# Mutating a minibinder against a GGDEF domain-containing protein

The target is a GGDEF domain-containing protein from Intestinimonas butyriciproducens.

Target sequence: MILAAVYVGCMVMISIEQEKNRISIQRELEKQHFQVEALTDSLTGVGNRQAFQQMMDTLAGEGPEPEYSMSILDLDNFKEVNDTQGHMQGERYLRELGNVLQKTRLGAAYRFGGDEFCILFRSRTKSQLCEACQDIQHSFSEATLSRELEQVTISFGVAVHQPGVGPAELLRRADTALYQAKKARGSICFCQA

Starting binder, an 80-residue miniprotein: PPPPMSPEGRRLMDQIDRVLDRMEARRANPGDIDPAERRALDAADKARLRELMARLPPENGNIHIVLPDDGLPLTPDRRR

Here is the predicted structure of the unmutated complex.
């Protein structure tokens, strides 16, 4: 009689604890799904502008020892693509670029508006950064060819980390280099400090 | 689209990187040398960069370097 009541009480307490654990796990999964949606660009699958800002804030707090480089890139003549092929066709190019950027394991990618993307690279030499950018150009050309899209080139502005240079300044240097790269189209332009 | 960088292209980019690092170190320490001497060393390094860029294989012909003082990019020479 008394032993049976203690056993049932233990079983009830175990069941309550199991249900509490299931609820806690379910809440954590829902939180993770919400966080992914809030930080992901829905068209391209890369980080969105909020994710980009969080990355910039993180880099600002890291101090001088971590080495990172930034590239800003865009699609050459993308306004002409939209004007001649329509906005929906322009989105196909952005999706393919997003797919290429996600498949590279060379750095984290972000889209911060229109056809402009940023890539964060860590611990890479200029030759490695050049190879990474050329690999992206090649992969994008192959992706657009296989989708029967017209060839559209990518221009890159690259800023390499240097001591005493913070992430906001690296971004400005990458933007300056991109401006120069767009004059030649399909160029990879390094901004040296 | 250009193919992946060749071993020759990689070696040349490493030499370019060393020249750029030298120029940056000089710029970071402006009081170490006379201004006229700095300009001469920068000019020599810029000439070296042009020589190295001209030797880049065709697959690297789309690589440009922007120096902070000039605003115009250095590009590979494609006259051949």
């Amino acid at each position: 009689m008394i032993l049976a009541a203690v056993y049932v009480g233990c079983m009830v307490m175990i069941s309550i604890e199991q249900e509490k654990n299931r609820i806690s796990i379910q809440r954590e999964l829902e939180k993770q799904h919400f966080q992914v949606e809030a930080l992901t660009d829905s068209l391209t699958g890369v980080g969105n502008r909020q994710a980009f800002q969080q990355m910039m804030d993180t880099l600002a707090g890291e101090g001088p020892e971590p080495e990172y480089s930034m590239s800003i890139l865009d699609l050459d003549n993308f306004k002409e693509v939209n004007d001649t092929q329509g906005h929906m066709q322009g989105e196909r190019y952005l999706r393919e670029l997003g797919n290429v950027l996600q498949k590279t394991r060379l750095g984290a990618a972000y889209r911060f508006g229109g056809d402009e993307f940023c890539i964060l690279f860590r611990s890479r030499t200029k030759s490695q950064l050049c190879e990474a950018c050329q690999d992206i150009q090649h992969s994008f050309s192959e992706a657009t060819l296989s989708r029967e899209l017209e060839q559209v080139t990518i221009s890159f502005g690259v800023a390499v980390h240097q001591p005493g240079v913070g992430p906001a300044e690296l971004l400005r240097r990458a933007d300056t280099a991109l401006y120069q790269a767009k004059k030649a189209r399909g160029s990879i332009c390094f901004c040296q400090a | 689209p250009p193919p992946p960088m060749s071993p020759e292209g990689r070696r040349l980019m490493d030499q370019i990187d060393r020249v750029l690092d030298r120029m940056e170190a000089r710029r970071a320490n402006p009081g170490d040398i006379d201004p006229a001497e700095r300009r001469a060393l920068d000019a020599a390094d810029k000439a070296r960069l042009r020589e190295l860029m001209a030797r880049l294989p065709p697959e690297n012909g789309n690589i440009h370097i922007v120096l902070p003082d000039d605003g115009l990019p250095l590009t590979p020479d494609r006259r051949r």

Nothing here is measured in the lab: every structure and every outcome is a computed prediction.

## The binder's first helix, strand and loops

The first candidate carries Asp17→Ser and Arg27→Gln in the binder's first helix. The starting design, our running best for now, has no reliable position on the target, so neither old residue has a known partner. With these mutations, the complex is predicted to be about as stable as before. Its placement stays uncertain, and we keep the starting design.

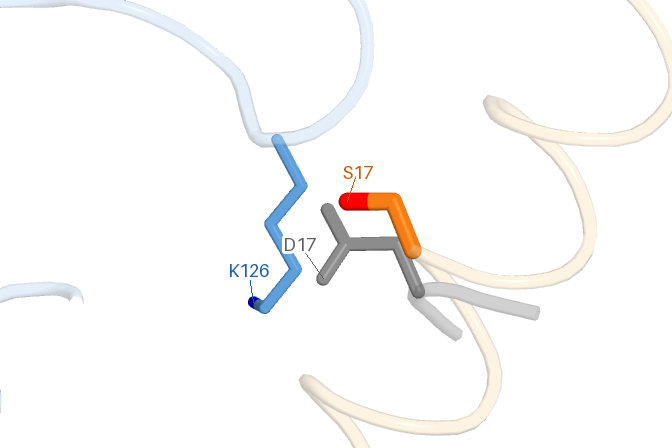
Asp17→Ser beside target Lys126, with the old side chain gray, the new one orange and target residues blue. Only one of the repeated predictions is pictured each time, with dashes for its possible hydrogen bonds; the description keeps to bonds found in a majority of the models.

Next is Glu59→Tyr, which replaces a loop acid of unknown contacts with an aromatic ring. Taken alone, this variant may well bind less tightly than the running best, by prediction. It has no settled binding mode to tell us why.

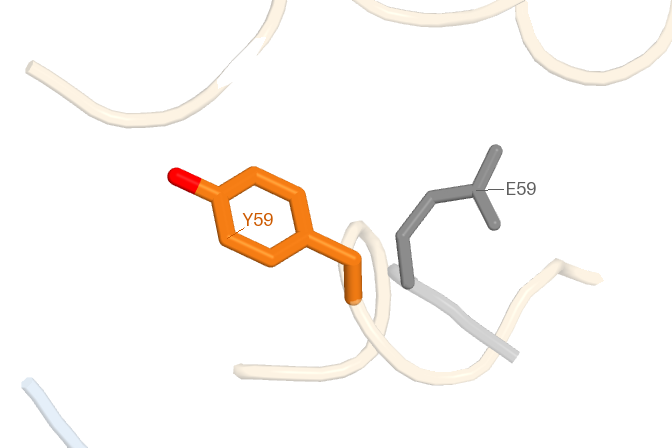
Glu59→Tyr, with the old binder laid onto the new pose and no target residue near enough to draw.

Asn62→Thr and Ile63→Val change neighbors where a loop enters the binder's strand, neither with an assigned partner. The target is predicted to associate less readily with this variant. Both new side chains are short and β-branched, but the docking is too uncertain to blame either.

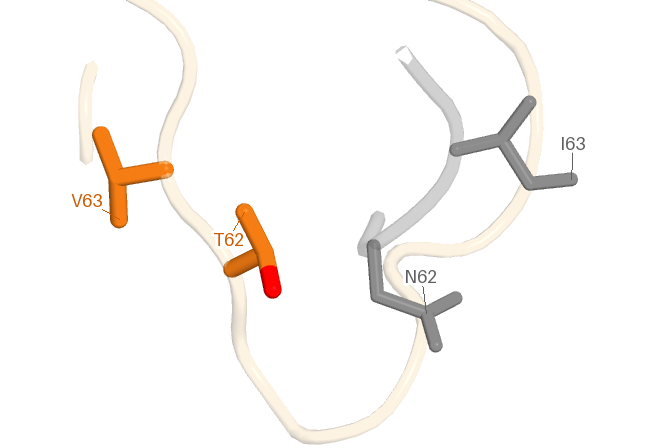
Asn62→Thr and Ile63→Val, with the old binder overlaid on the new pose and no target residue in range.

Ile65→His in the strand comes with Pro68→Lys just past it, again with no old contacts to go on. When you put these into the binder, predicted affinity falls. A hydrophobic side chain and a backbone restraint disappear together, and we cannot separate their effects.

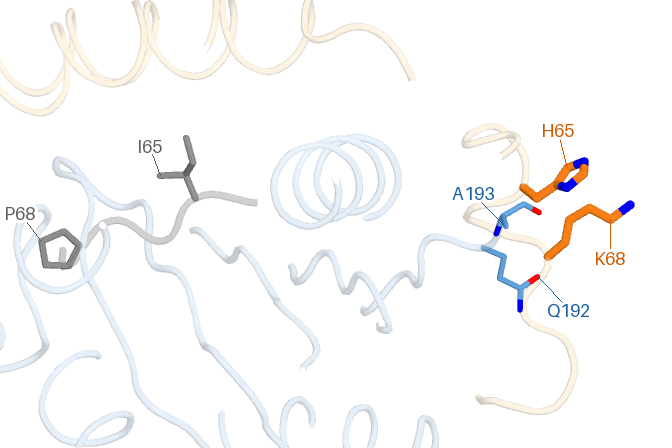
Pro68→Lys and Ile65→His near target Gln192 and Ala193, with the old binder laid onto the new pose.

Leu20→Tyr in the helix and His64→Arg in the strand enlarge residues whose partners are undefined. Owing to this pair, the modelled complex weakens. Neither the phenol nor the guanidinium finds a contact we can trust.

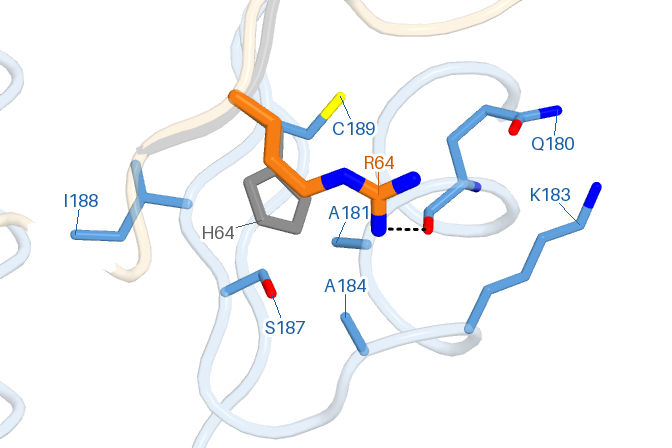
His64→Arg among target Gln180, Ala181, Lys183, Ala184, Ser187, Ile188 and Cys189.

Leu20→Phe changes that same helix position by itself. This variant is expected to bind less tightly than the running best, and it is still not placed with confidence. Both candidates with a ring here fare worse, so the position may prefer leucine's smaller, more flexible side chain.

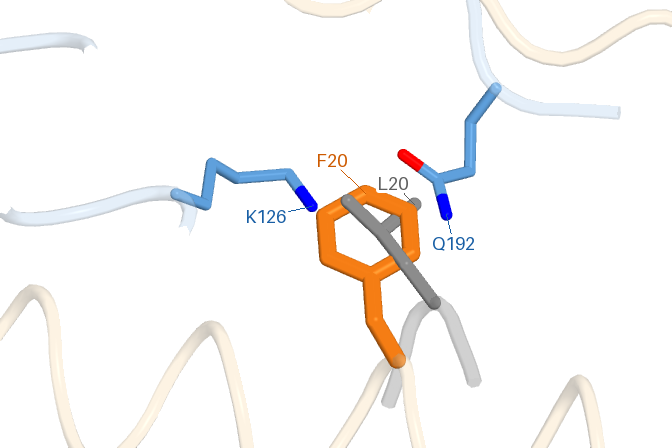
Leu20→Phe with target Lys126 and Gln192.

Asn60→His and Ile63→Met alter the loop and strand, where the old contacts remain unknown. The variant is predicted to associate less readily than the running best. Methionine keeps the hydrophobic character and gives up the branching, but no dependable structure shows whether that matters.

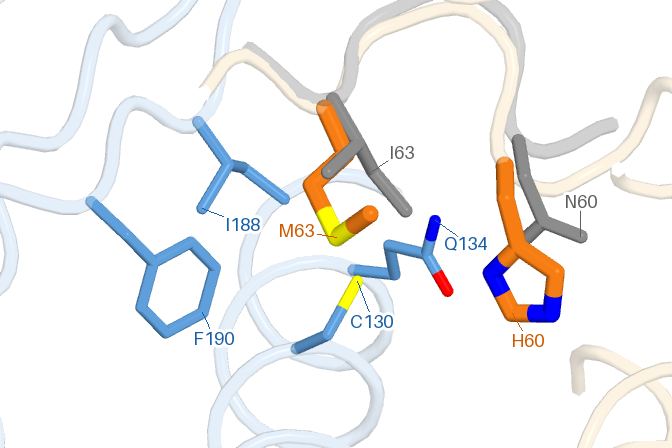
Ile63→Met and Asn60→His with target Cys130, Gln134, Ile188 and Phe190.

Back in the helix, Met13→Val shortens a hydrophobic side chain and Asp14→Glu lengthens an acid, neither with an established contact. Put both in and computed affinity drops. Valine is a poor helix former, which could contribute, though the docking remains unresolved.

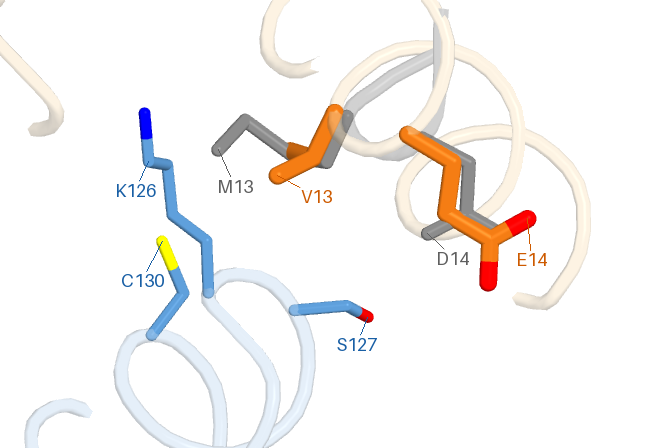
Met13→Val and Asp14→Glu with target Lys126, Ser127 and Cys130.

Glu24→Tyr replaces another helix residue with no assigned partner. Owing to this mutation, the predicted complex weakens. There are no credible contacts to explain the loss.

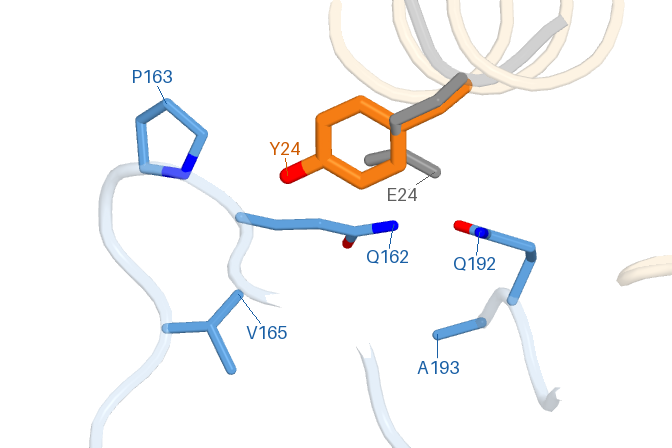
Glu24→Tyr with target Gln162, Pro163, Val165, Gln192 and Ala193.

Pro4→Tyr near the N-terminus is paired with Ile63→Gln in the strand, and neither old residue has a defined contact. The prediction is that this variant may well bind less tightly, again without a clear binding mode. Every replacement of Ile63 so far accompanies a loss, although always alongside a second mutation.

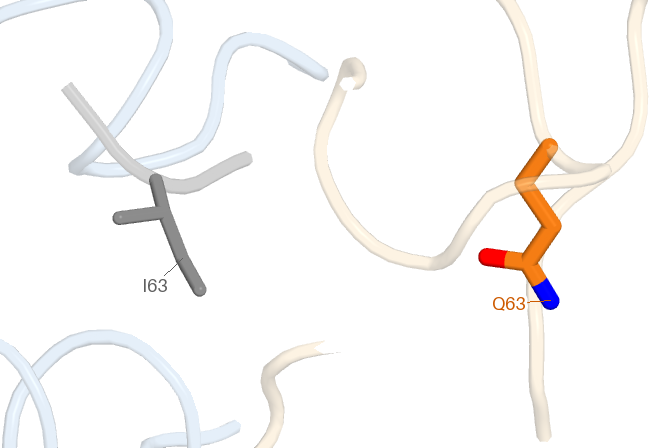
Ile63→Gln, with the old binder overlaid on the new pose and no target residue close enough to show.

Met13→Leu in the helix comes with Pro68→Glu just past the strand, and the old contacts are likewise unknown. The target is predicted to associate far more readily with this variant, which becomes the running best. We now have a defined interface. Leu13 rests against Ser127 and Cys130 on a target helix. Glu68 forms a salt bridge with target Arg173, touches Ala193 and makes a backbone hydrogen bond with Gln192. Glutamate supplies both a charge and the backbone NH that proline lacks, which plausibly helps anchor the strand, but this candidate cannot divide the credit between the mutations.

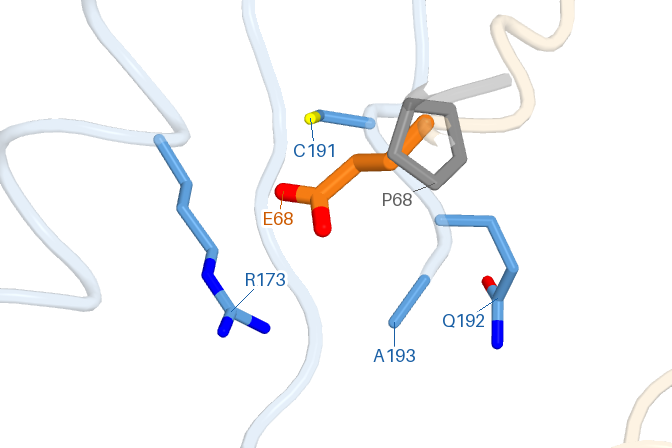
Pro68→Glu with target Arg173, Cys191, Gln192 and Ala193.

## Around the target's C-terminal strand

The next candidate combines Glu24→Thr and Val66→Tyr. Glu24 only grazes target Gln162 and Pro163, while Val66 lies against Gln180 and pairs its backbone with Phe190 and Gln192. When you put these into the binder, predicted affinity rises, and both are carried forward.

Thr24 hydrogen-bonds to target Gln192. Tyr66 keeps the backbone pairing and spans Thr176 as well as Gln180. Nearby, binder His64 trades its hydrogen bond to Ser187 for a packing contact, and Glu68 gains a salt bridge with Arg172. The ring probably covers helix surface that valine cannot reach, though the threonine could equally account for the gain.

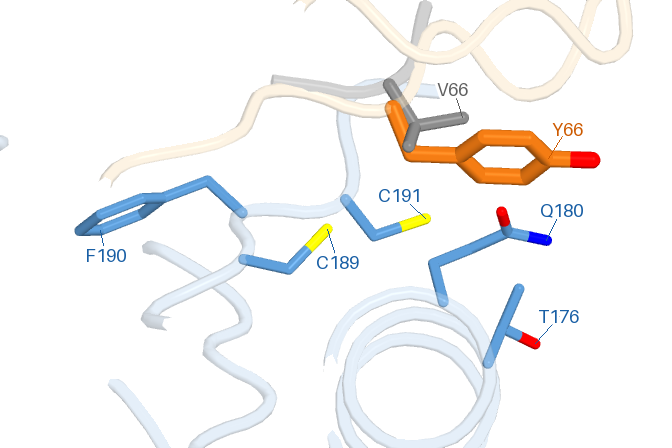
Val66→Tyr with target Thr176, Gln180, Cys189, Phe190 and Cys191.

Glu68→Pro restores the original residue. In the running best, Glu68 pairs with target Arg172, leans on Cys191 and bonds to the backbone of Gln192, while sitting near the like charge of Glu169. Owing to the proline, the modelled complex weakens greatly. Pro68 still touches Cys191, as Tyr66 now does, but the salt bridge and backbone bond are gone. This isolates position 68 and suggests that those polar interactions are worth much more than any repulsion from Glu169.

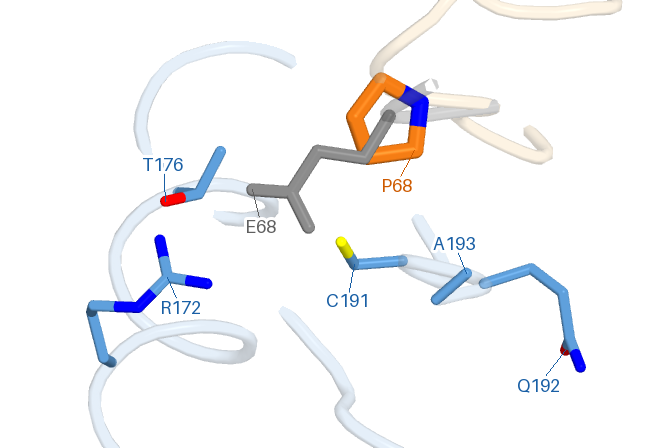
Glu68→Pro with target Arg172, Thr176, Cys191, Gln192 and Ala193.

Ala28→Gln lengthens a helix residue that has no consistent contact with the target. Taken alone, it gives a variant expected to bind about as tightly as the running best, and it is not kept. Gln28 just brushes target Gln162, and Glu68 picks up Ala193. Such peripheral contacts probably bury too little surface to matter.

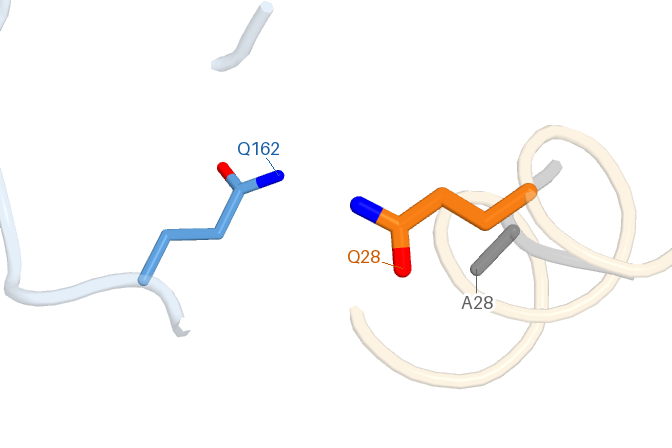
Ala28→Gln beside target Gln162.

His64→Val comes with Glu68→Lys. His64 lies against target Ser187 and Cys189 and pairs its backbone with Ile188 and Phe190, while Glu68 holds the Arg172 salt bridge. This variant is predicted to associate less readily than the running best.

Val64 keeps the backbone pairing and Cys189 but loses Ser187. Lys68 retains Cys191 and the Gln192 backbone bond, and now forms a salt bridge with Glu169 while approaching the positive Arg173. Elsewhere, binder Asp69 touches Ala193 and Asp17 loses a hydrogen bond to the backbone of Lys126. An acid may suit this arginine-bearing patch better than a base, but the smaller residue at 64 could also be responsible.

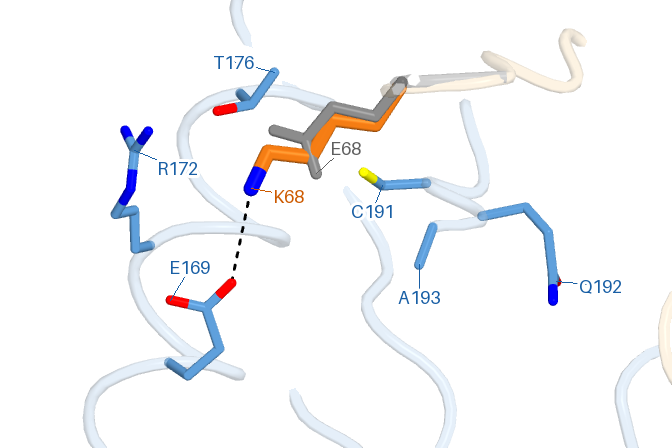
Glu68→Lys with target Glu169, Arg172, Thr176, Cys191, Gln192 and Ala193.

## The helical face and the flanks of the strand

Met5→Ala is paired with Leu67→Trp. Met5, in the binder's N-terminal loop, rests on target Cys130 and Glu131, and Leu67 sits against Gln192. Put these in and computed affinity falls sharply. Ala5 makes no lasting contact, while Trp67 reaches only the partner leucine already had, and Glu68 adds a touch on Ala193. Lost packing at 5 is a plausible cause, but so is an awkward fit for the indole.

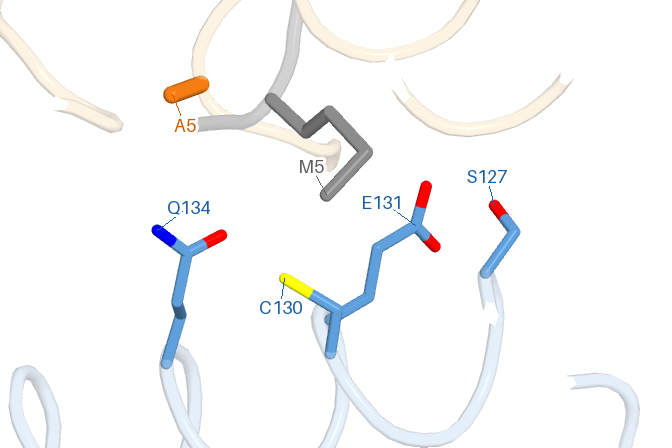
Met5→Ala with target Ser127, Cys130, Glu131 and Gln134.

Glu68→Asp removes a methylene from the residue that engages target Arg172, Cys191 and Gln192. Owing to this mutation, the predicted complex weakens drastically, and the binder can no longer be placed reliably. Aspartate has both the charge and the backbone NH, so those alone are evidently insufficient. It may be too short to reach the arginine while the backbone stays paired, or less suited to an extended conformation.

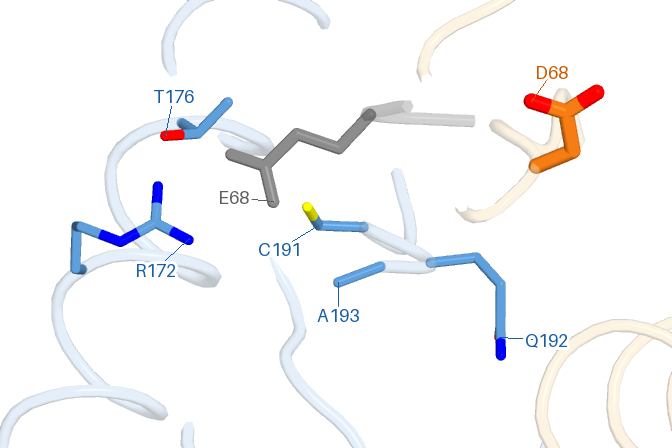
Glu68→Asp, laid onto the earlier design's pose, with target Arg172, Thr176, Cys191, Gln192 and Ala193.

Asn60→Leu changes a loop residue that only skims target Gln134. Taken alone, this variant may well bind more tightly, according to the prediction, and it becomes the running best. Leu60 is just as marginal against Gln134, so its own contacts do not explain the gain. Elsewhere, binder Ile63 gains Ile188, Pro2 gains Asp135 and Met5 shifts from Cys130 to Ser127, while Pro1 leaves His138 and Asp14 loses its hydrogen bond to Ser127. The loop may be letting the binder seat a little differently.

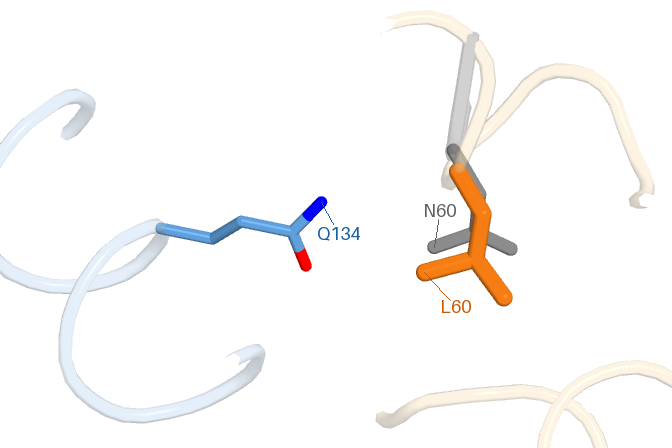
Asn60→Leu beside target Gln134.

## What the target wants from a binder

The best design overall carries Met13→Leu, Glu24→Thr, Asn60→Leu, Val66→Tyr and Pro68→Glu. It has a confidently modelled interface and is predicted to bind far better than the starting design.

Final sequence: PPPPMSPEGRRLLDQIDRVLDRMTARRANPGDIDPAERRALDAADKARLRELMARLPPELGNIHIYLEDDGLPLTPDRRR

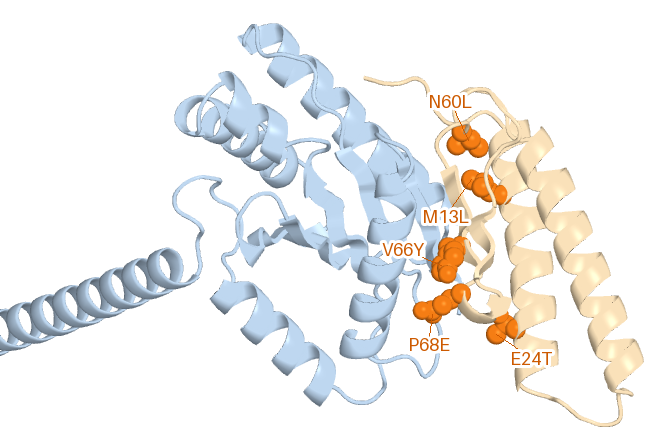
The whole final complex, with the target pale blue, the binder pale orange and the side chains that differ from the start as orange spheres.

The predictions favor a binder that pairs a strand with the target's C-terminal strand. Binder Asn62, His64, Tyr66 and Glu68 make backbone hydrogen bonds along target Ile188, Phe190 and Gln192. The clearest side-chain preference is glutamate at 68, a long acid able to reach Arg172. Less directly tested are a broad ring at 66 over Thr176 and Gln180, histidine at 64 against Ser187 and Cys189, and hydrophobic Ile63 against Cys130, Ile188 and Phe190. The amide of Asn62 adds hydrogen bonds to Gln134, Gln137 and the Gly186 backbone.

On the adjoining target helix, the modelled interface combines hydrophobic packing from binder Met5 and Leu13 around Ser127 with salt bridges from Arg10 to Glu131 and from Asp17 to Lys126. Target Gln192 is met by binder Leu20 and Leu67 and by the small hydroxyl side chain of Thr24. Leucine is favored at 60, apparently for indirect reasons.

The predictions argue most strongly against proline or aspartate at 68. Phenylalanine at 20 and tyrosine at 24 or 59 also fare worse, though only in a binder with no settled pose. Lysine at 68, valine at 64, alanine at 5, tryptophan at 67 and replacements of Ile63 are all suspect, with the caveat that each is seen only alongside another mutation.